Target, a SUKH superfamily protein from Flammeovirgaceae: MTDQELNRLFKNHKIPSDYIKLRNFEFSLDSQSDYYSNGFELLFDENDFMLKTYSTDNSFLDSFIIFAQADGTGSLYAYWLNNGELTQDTPIVIFGSEEGVYAIADNFKDLLKILTFDSEPMVYYDEISYYKNLADYNVSKNRSEYIKWLKSEFKIDPIESTEELVLIAQQKYQKDLEAWINKFTEI
Starting binder, a 90-residue minibinder: DEDIEEWIKEMAEEVKEELNEYVEENGVDVSGFEDQAEKYMKKMIQMYHRKKDEEDFDEEELKEKIEKRIEVFVKRIKIIVKIEKEEREQ

Here is the predicted structure of the unmutated complex.
Amino acid sequence: MTDQELNRLFKNHKIPSDYIKLRNFEFSLDSQSDYYSNGFELLFDENDFMLKTYSTDNSFLDSFIIFAQADGTGSLYAYWLNNGELTQDTPIVIFGSEEGVYAIADNFKDLLKILTFDSEPMVYYDEISYYKNLADYNVSKNRSEYIKWLKSEFKIDPIESTEELVLIAQQKYQKDLEAWINKFTEI
Amino acid sequence: DEDIEEWIKEMAEEVKEELNEYVEENGVDVSGFEDQAEKYMKKMIQMYHRKKDEEDFDEEELKEKIEKRIEVFVKRIKIIVKIEKEEREQ
């Protein structure tokens, strides 16, 4: 994947360094077809089709940068440029494979923490969460490499629950995110 | 337990058939589309198992919720396929 393709994906915004670090980690893996967090992988093709299901208005389209598959069902992670800028502090939202846009991380580093939980997002009764049934859980094949890399690169340890991180993002951003979406949709 | 999983699996096959027919009719080959549907149905099985152990579990209510979620999932894929077809024809 070329630098030109990556710049187009990021709509010519300066690419955050923490994203680049994750991209380099992902490309370093011997088994590229295996997850390091279940259902998660970076996407390098433009994914504006999902955005266009909400609006074709350029103000709407330019406010999101979709950068990753969130799960195997077609849910997508995006930066939400709520102030027009892309920085390390930009919040992360999910576009659900079944209608809905949810704030899930206050910033990219919080997403990196969530990924240590090694579970896909799930929407239930309009609430988003990361759920893991230990009886059915299959650890992602590259999780140990991810945990090791994350500790080395960011001094971040794995978490036992995503609930607090998701709640913080929801409390800070969800109301404004819904208002933003509703501004461009016909109801 | 096994009855609900089988019911969801039967729904999964119906969803895959419906989506394949829609993709064929519109001339758009969305890679990973059937795989996404299969994984979504596995998520519905996981949701069932999460909820069946709750004290207020109501099997028929959960079935209705699962059916509605599957309907929305299918609808969104059809919208994406339609948008992609329209852009290809430009």
């Amino acid at each position: 994947m070329t630098d030109q393709e990556l710049n187009r994906l990021f709509k010519n915004h300066k690419i955050p360094s923490d994203y680049i670090k994750l991209r380099n980690f992902e490309f370093s893996l011997d088994s590229q077809s295996d997850y390091y967090s279940n259902g998660f992988e970076l996407l390098f093709d433009e994914n504006d089709f999902m955005l266009k299901t909400y609006s074709t208005d350029n103000s709407f389209l330019d406010s999101f940068i979709i950068f990753a598959q969130a799960d195997g069902t077609g849910s997508l992670y995006a930066y939400w440029l709520n102030n027009g800028e892309l920085t390390q502090d930009t919040p992360i939202v999910i576009f659900g494979s079944e209608e809905g846009v949810y704030a899930i991380a206050d910033n990219f580093k919080d997403l990196l923490k969530i990924l240590t939980f090694d579970s896909e997002p799930m929407v239930y009764y309009d609430e988003i969460s990361y759920y893991k049934n230990l009886a059915d859980y299959n650890v992602s094949k590259n999780r140990s490499e991810y945990i090791k890399w994350l500790k080395s690169e960011f001094k971040i340890d794995p978490i036992e629950s995503t609930e607090e991180l998701v709640l913080i993002a929801q409390q800070k951003y969800q109301k404004d995110l819904e208002a933003w979406i509703n501004k461009f949709t016909e109801i | 337990d096994e009855d609900i999983e089988e019911w969801i699996k039967e729904m999964a096959e119906e969803v895959k058939e419906e989506l394949n027919e829609y993709v064929e009719e519109n001339g758009v080959d969305v890679s990973g589309f059937e795989d996404q549907a299969e994984k979504y149905m596995k998520k519905m099985i996981q949701m069932y198992h999460r909820k069946k152990d709750e004290e207020d579990f109501d099997e028929e209510e959960l079935k209705e919720k699962i059916e509605k979620r599957i309907e929305v999932f299918v609808k969104r894929i059809k919208i994406i396929v339609k948008i992609e077809k329209e852009e290809r024809e430009q």

The site combines helix residues Phe49, Met50, Lys52, Thr53 and Tyr54, a loop at Asp71 to Gly74, a second loop at Gly96 to Glu99, and a stretch from Glu120 to Tyr131 that is partly strand. It offers acidic side chains (Asp71, Glu98, Glu99, Glu120) alongside aromatic ones (Phe49, Tyr54, Tyr124, Tyr125, Tyr131).

The binder met this surface with its second and third helices. In helix 2, Lys43 formed salt bridges with the target's Asp71 and Glu120. In helix 3, Arg69 paired with Glu98, and Ile83 lay against Phe49, Lys52 and Thr53.

All structures here, and all effects on binding, came from a prediction model; nothing was measured in a laboratory. Each candidate was compared with the parent sequence, meaning the best design up to that point.

## Candidate 1: R76F

Looked at R76F first. Predicted call: reduces binding, by a large margin. The parent sequence stayed as it was. Arg76, in helix 3, had hydrogen-bonded to the target's Thr53 and lain against Tyr54, Glu98 and Glu99. With Phe76 the model settled on no dependable placement, so no new contacts could be read. A likely factor is that phenylalanine has no charge to offer a patch containing two glutamates.

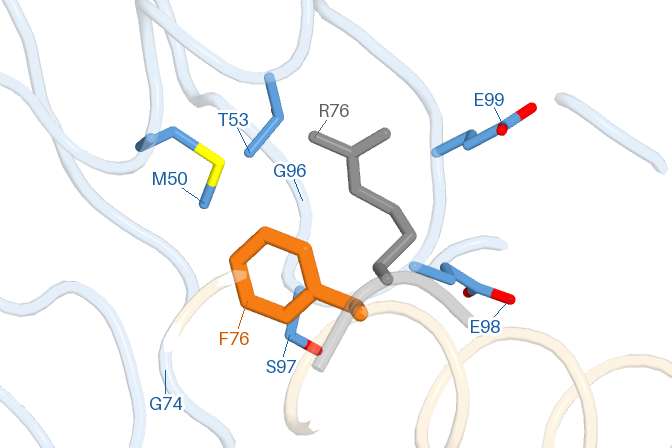
Close-up of R76F, with the old side chain in gray, the new one in orange and target residues including Met50, Thr53, Glu98 and Glu99 in blue. Only one of the repeated predictions is pictured each time, with dashes for its possible hydrogen bonds; a bond that most other predictions lack is treated as absent in the text.

## Candidate 2: V72A

V72A appeared beneficial to binding in the prediction, a plain gain, and it became the new parent sequence. Val72, in helix 3, had touched the target's Glu98 and Glu99; Ala72 kept only Glu98. Nearby, Arg76 picked up Met50 and Ser97 but let go of Glu98, and Arg69 also lost its packing against Glu98. The smaller side chain may have let its neighbors settle differently, though the contact list alone does not account for the gain.

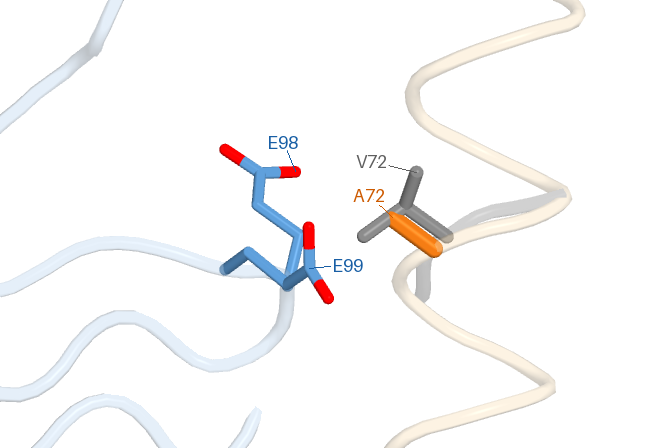
Close-up of V72A beside the target's Glu98 and Glu99.

## Candidate 3: Q46E

In the Q46E variant, the binder's predicted hold on the target was about unchanged, so the swap was not carried forward. Gln46, in helix 2, rested on the target's Met122, and Glu46 did the same. Elsewhere, Ile80 gained contact with Thr53 while Arg50 lost its hydrogen bond to Ser129. The two side chains are similar in size, which may be why the contact with Met122 survived the added negative charge.

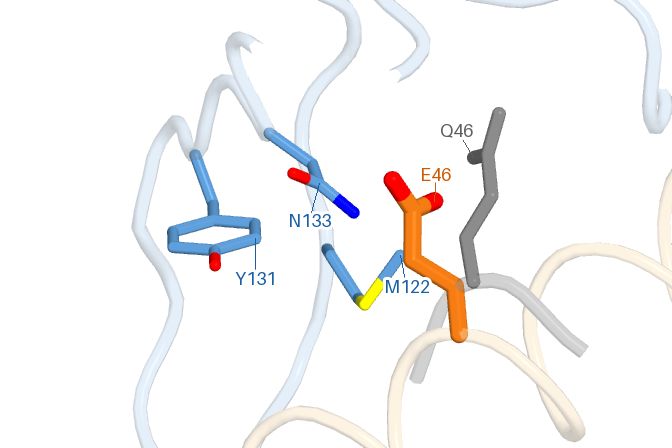
Close-up of Q46E, with the target's Met122, Tyr131 and Asn133.

## Candidate 4: R76F

R76F, now tried on the parent sequence carrying Ala72, was again likely a setback in the prediction, and a large one. The swap was dropped. Arg76 had by then been packing against the target's Met50, Tyr54 and Ser97, with its hydrogen bond to Thr53 intact. Once more the model gave no trustworthy placement for the phenylalanine variant. The smaller neighbor at position 72 did not rescue it, which fits the idea that this spot needs a polar, charged side chain.

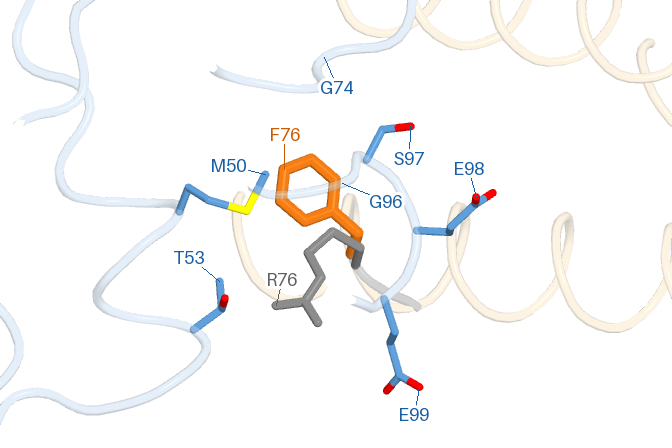
Close-up of R76F laid onto the earlier design's pose, with target residues including Met50, Thr53, Ser97 and Glu98.

## Candidate 5: Q36N

Q36N was expected to weaken binding, and strongly, so the parent sequence stood. Gln36, in helix 2, had covered Thr73 and Gly74 in the target's first loop; Asn36 reached only Thr73. Lys43 also lost its packing on Thr73 and Glu120, and Arg76 exchanged Ser97 for Glu98. Asparagine carries the same amide group on a shorter chain, so lost reach is a reasonable inference.

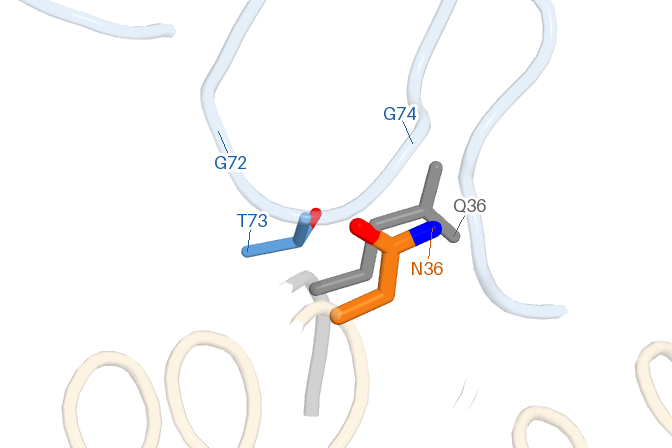
Close-up of Q36N at the target's Gly72, Thr73 and Gly74.

## Candidate 6: K43R

The K43R variant probably bound much less strongly, according to the model, and was set aside. Lys43, in helix 2, had bridged Asp71 and Glu120, packed on Thr73 and Glu120, and hydrogen-bonded to the backbone of Pro121. Arg43 kept the Asp71 and Pro121 interactions and added a hydrogen bond to Thr73 and contact with Met122, but lost Glu120 altogether. Farther off, Tyr40 lost its hydrogen bond to Glu98, and Ile83 its contact with Thr53. Positive charge alone was apparently not enough; the bulkier arginine may not fit between both acids.

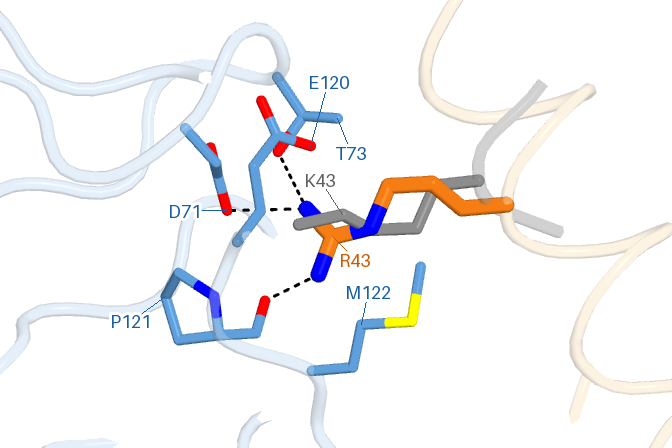
Close-up of K43R among the target's Asp71, Thr73, Glu120, Pro121 and Met122.

## Candidate 7: I83G

Looked at I83G next. Predicted call: reduces binding, by a wide margin, so it was not kept. Ile83, in helix 3, had lain against the target's Phe49, Lys52 and Thr53. Gly83 made only a marginal approach to Phe49. Arg69 regained packing on Glu98, but that did not compensate. The simplest inference is that removing the whole side chain left the nonpolar contact unfilled; glycine also tends to loosen a helix.

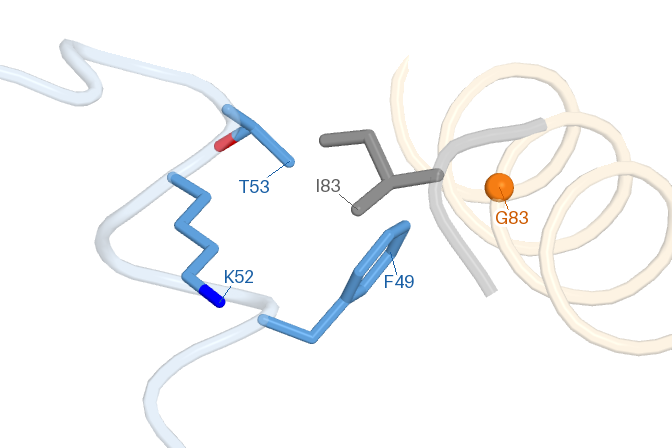
Close-up of I83G, with the target's Phe49, Lys52 and Thr53.

## Candidate 8: E61R

E61R appeared detrimental to binding in the prediction, a plain loss, and the parent sequence was retained. Glu61, in helix 3, had sat at the margin, hardly meeting the target's Tyr125. Arg61 packed properly on that tyrosine, and Lys65 gained a salt bridge with Asp126. Arg69 and Ala72 also picked up contacts, with Glu98 and Glu99 respectively. Yet Arg76 lost both its hydrogen bond to Thr53 and its packing on Tyr54. Perhaps the gains at the margin cost more at Arg76 than they returned.

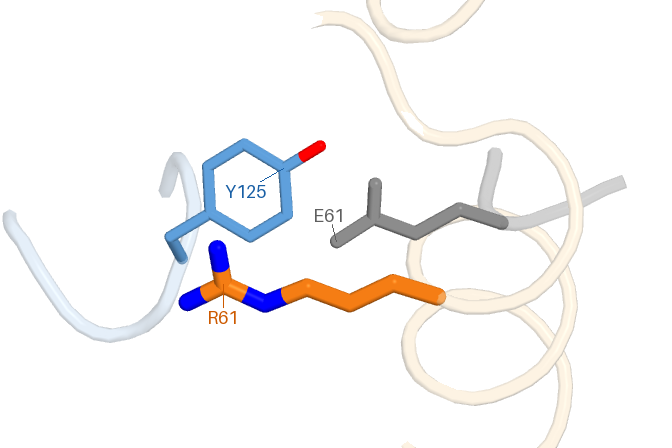
Close-up of E61R beside the target's Tyr125.

## Candidate 9: F73K

In the F73K variant, the binder's predicted hold on the target was much weaker, and the swap went no further. Phe73, in helix 3, had packed on the target's Ser97. Lys73 still touched Ser97, added Glu98, and hydrogen-bonded to the backbone of Thr73, while Arg76 lost Ser97. On paper that looks like a fair exchange, so the contacts do not explain the size of the loss. Giving up a large aromatic side chain is the likeliest reason.

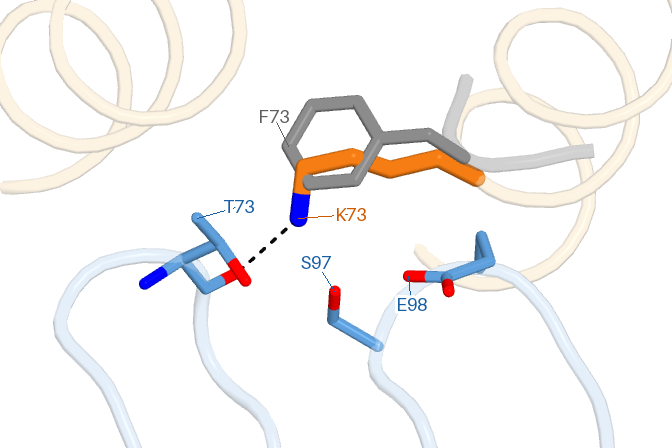
Close-up of F73K, with the target's Thr73, Ser97 and Glu98.

## Candidate 10: K43Q

K43Q was likely a setback, again a large one by prediction, and the parent sequence kept Lys43. Gln43 held on to Asp71 through a hydrogen bond and still packed on Thr73. Both salt bridges were gone, as were all contact with Glu120 and the hydrogen bond to the backbone of Pro121. Tyr40 also lost its hydrogen bond to Glu98. Glutamine is neutral, so it cannot answer the two acids as lysine did.

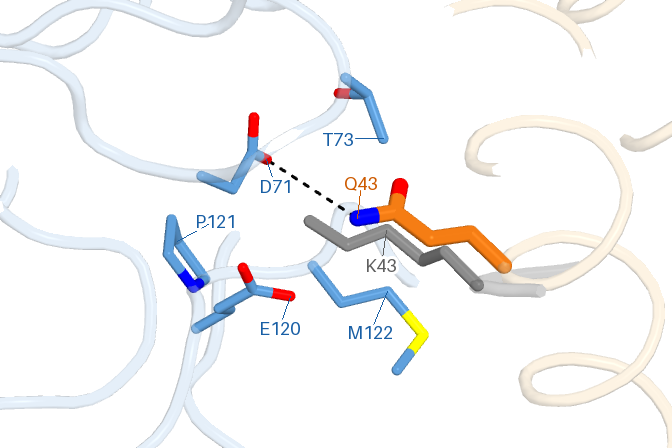
Close-up of K43Q, with the target's Asp71, Thr73, Glu120, Pro121 and Met122.

## Candidate 11: I83T

I83T was expected to leave binding about as it was, and it was not adopted. Where Ile83 had packed firmly, Thr83 only grazed the target's Phe49, Lys52 and Thr53. Arg69 and Arg76 both gained packing on Glu98, while Tyr40 lost its hydrogen bond to that residue. Compared with the glycine variant, a modest side chain here may suffice to keep the helix placed, with the gains at Glu98 perhaps offsetting the looser contact.

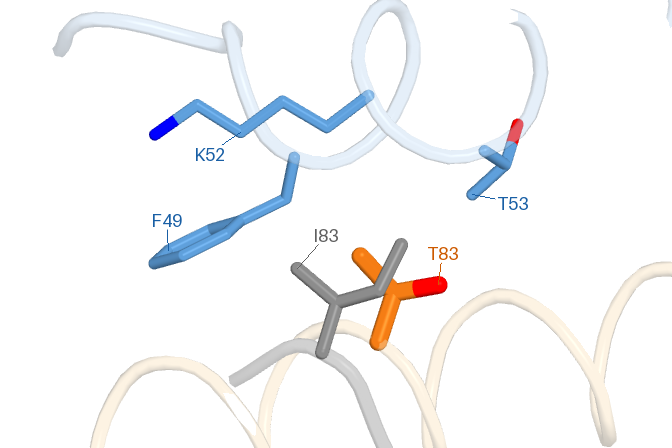
Close-up of I83T, with the target's Phe49, Lys52 and Thr53.

## Candidate 12: E84L

The E84L variant probably bound less strongly, a plain loss in the prediction, and it was dropped. Glu84, in helix 3, had packed on the target's Phe49. Leu84 found no lasting contact with the target at all. That is a useful surprise, since a nonpolar side chain would normally be expected to suit a phenylalanine. Leucine's branched shape may simply not have reached it well.

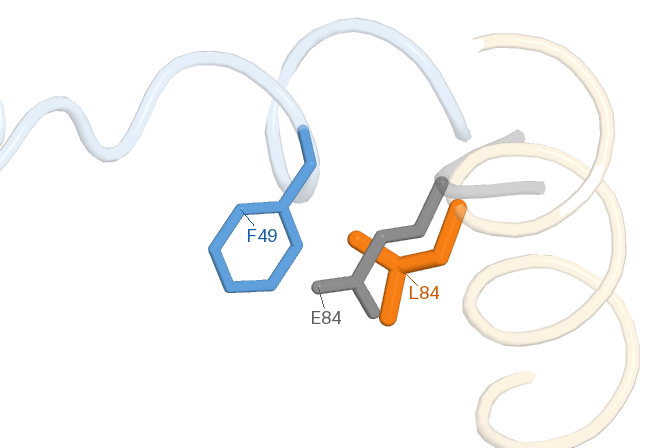
Close-up of E84L near the target's Phe49.

## Candidate 13: E84M

Looked at E84M on the same parent sequence. Predicted call: enhances binding, a plain gain, and Met84 was carried forward. Like Glu84 before it, Met84 packed on the target's Phe49, and Ile80 gained contact with Thr53. Methionine is long, flexible and nonpolar, a sensible partner for an aromatic ring. Set beside the leucine result, this suggests that reach matters here as well as greasiness.

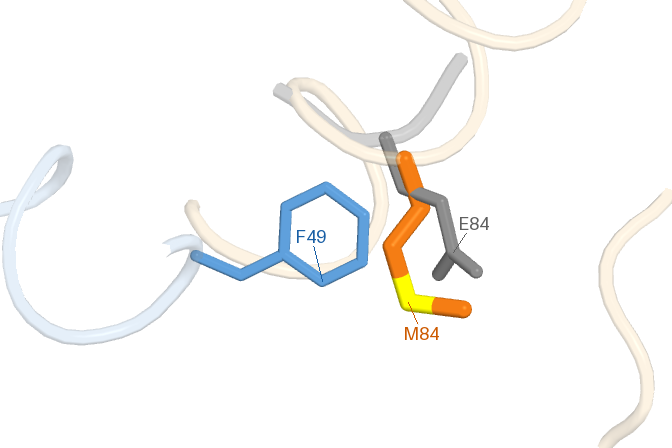
Close-up of E84M against the target's Phe49.

## Candidate 14: R69K

R69K appeared beneficial to binding in the prediction, another plain gain, and it joined Ala72 and Met84 in the new parent sequence. Arg69, in helix 3, had held a salt bridge with the target's Glu98 and packed on Val123. Lys69 kept the salt bridge and hydrogen-bonded to the backbone of Val123. Keeping the positive charge fits the acidic partner. Why lysine should do better is less clear, since Arg69 had made that same backbone hydrogen bond in the starting design.

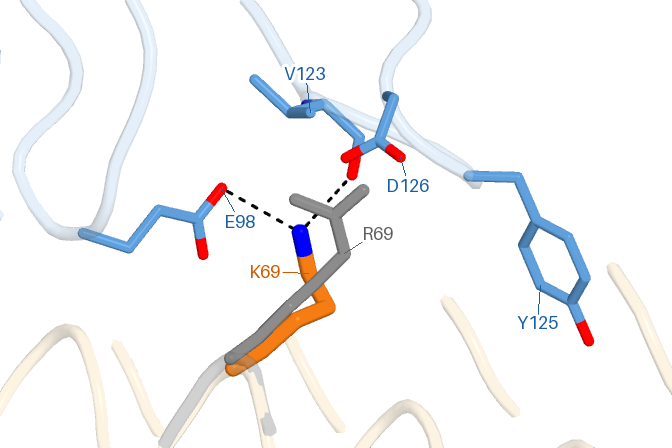
Close-up of R69K, with the target's Glu98, Val123, Tyr125 and Asp126.

## Candidate 15: K43F

In the K43F variant, the binder's predicted hold on the target was far weaker, so Lys43 stayed. Phe43 packed on the target's Asp71, Thr73, Glu120 and Met122, plenty of contact by count. It lost both salt bridges and the hydrogen bond to the backbone of Pro121. Lys39 moved in with a salt bridge to Glu120 and packing on Thr73, but did not make up the difference. An uncharged ring beside two acids is a poor chemical match.

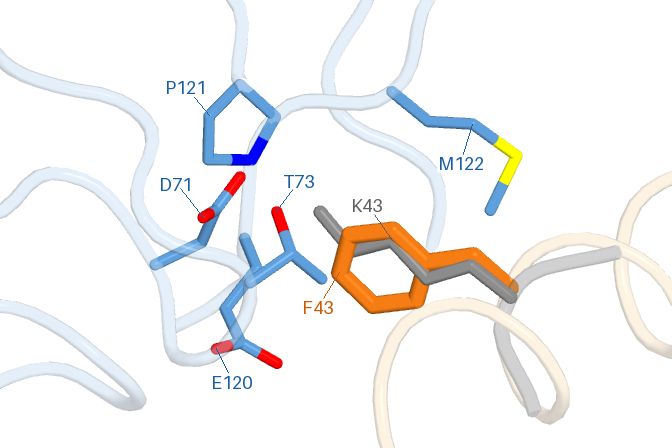
Close-up of K43F, with the target's Asp71, Thr73, Glu120, Pro121 and Met122.

## Candidate 16: R76F

R76F, tried on the updated parent sequence, was likely a setback, and a large one by prediction. Arg76 was kept. This time the contacts could be read. Arg76 had packed on the target's Met50 and Tyr54 and hydrogen-bonded to Thr53 and to the backbone of Glu98. Phe76 packed on Met50, Thr53 and Ser97, with no hydrogen bonds. Elsewhere, Gln36 gained a hydrogen bond to the backbone of Thr73 but lost Gly74, and the binder's Glu54 lost its hydrogen bond to Tyr124. Nonpolar packing apparently could not replace arginine's polar interactions.

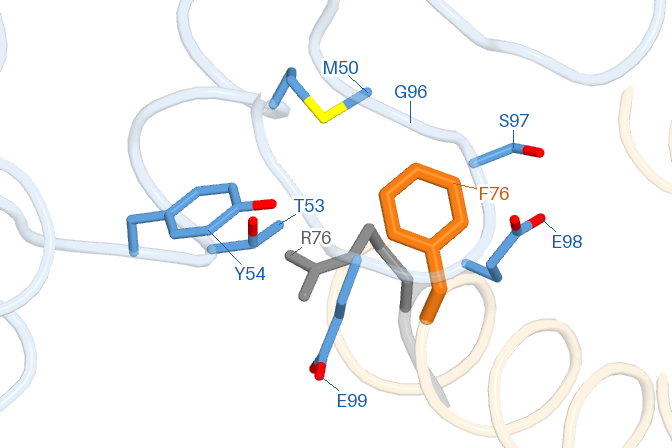
Close-up of R76F, with target residues including Met50, Thr53, Tyr54, Ser97 and Glu98.

## Candidate 17: H49K

H49K was expected to leave binding about as it was, and the parent sequence was unchanged. His49, in helix 2, had no lasting contact with the target, and neither did Lys49. Small shifts appeared elsewhere: Lys43 touched Met122, and Glu87 packed on Lys52. A position that does not meet the target would be expected to have little direct influence.

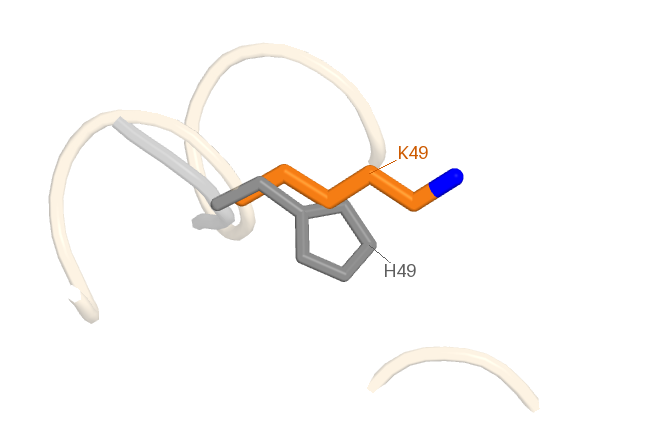
Close-up of H49K, where no target residue lies close enough to be drawn.

## Candidate 18: F73I

The F73I variant probably bound much less strongly, by prediction, and was not carried forward. Phe73 had packed on the target's Ser97 and Glu98; Ile73 kept only Glu98. Tyr40 lost its hydrogen bond to Glu98, Gln36 lost Gly74, and Lys43 exchanged Thr73 for Met122. Isoleucine is nonpolar but smaller and not aromatic, so, taken with the lysine result, the large ring itself seems to be what counts.

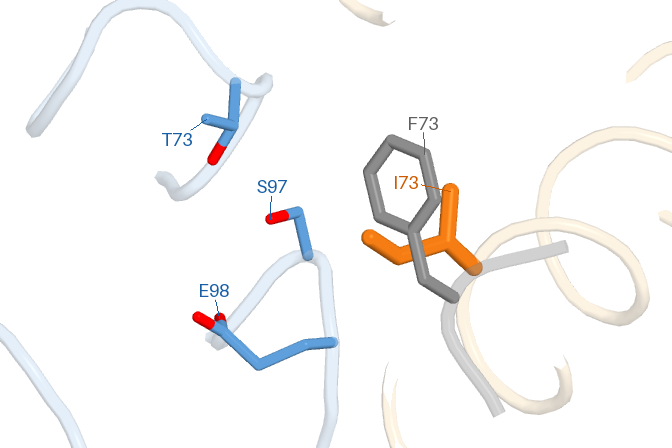
Close-up of F73I, with the target's Thr73, Ser97 and Glu98.

## The best design

The overall best was the parent sequence left standing after the last candidate: the starting binder with V72A, E84M and R69K. It was predicted to bind far better than the start.

Final binder: DEDIEEWIKEMAEEVKEELNEYVEENGVDVSGFEDQAEKYMKKMIQMYHRKKDEEDFDEEELKEKIEKKIEAFVKRIKIIVKIMKEEREQ

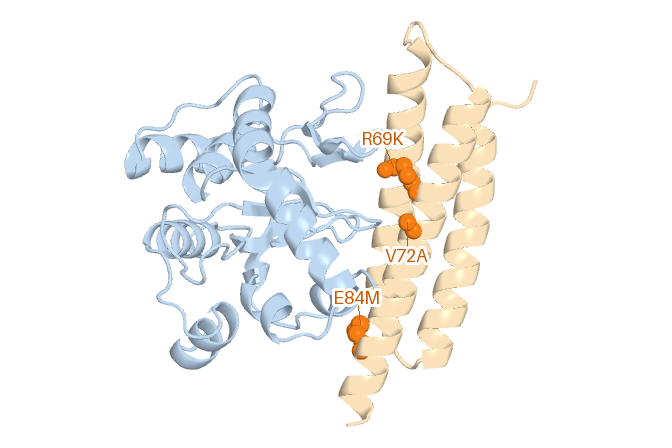
The whole final complex, with the target in pale blue, the binder in pale orange and the side chains that differ from the start as orange spheres.

## What this target wants from a binder

The predictions favored a positive charge wherever the binder faced the target's acids, but the details mattered. Position 43 wanted lysine specifically, to answer both Asp71 and Glu120: arginine, glutamine and phenylalanine all fell far short. Position 76 wanted arginine near Thr53 and Glu98, and phenylalanine failed there on three different parent sequences. At position 69, facing Glu98, lysine was favored over arginine.

Position 73 wanted a phenylalanine against the loop at Ser97, since neither a charged nor a smaller nonpolar replacement held up. Position 72, beside it, did better with small alanine than with valine. Position 36 wanted glutamine's length to cover Thr73 and Gly74.

Around Phe49, position 84 favored a long, flexible methionine; leucine lost the contact. Position 83 needed some side chain, with threonine about as good as isoleucine and glycine much worse.

The things to avoid were uncharged side chains at 43 and 76, shortened ones at 36, and a new arginine at 61, where added contact at Tyr125 came with losses at Arg76. Positions 46 and 49 tolerated the single swap tried at each. The broader lesson is that the number of contacts was a poor guide: several losing variants touched plenty of the target, but with the wrong chemistry.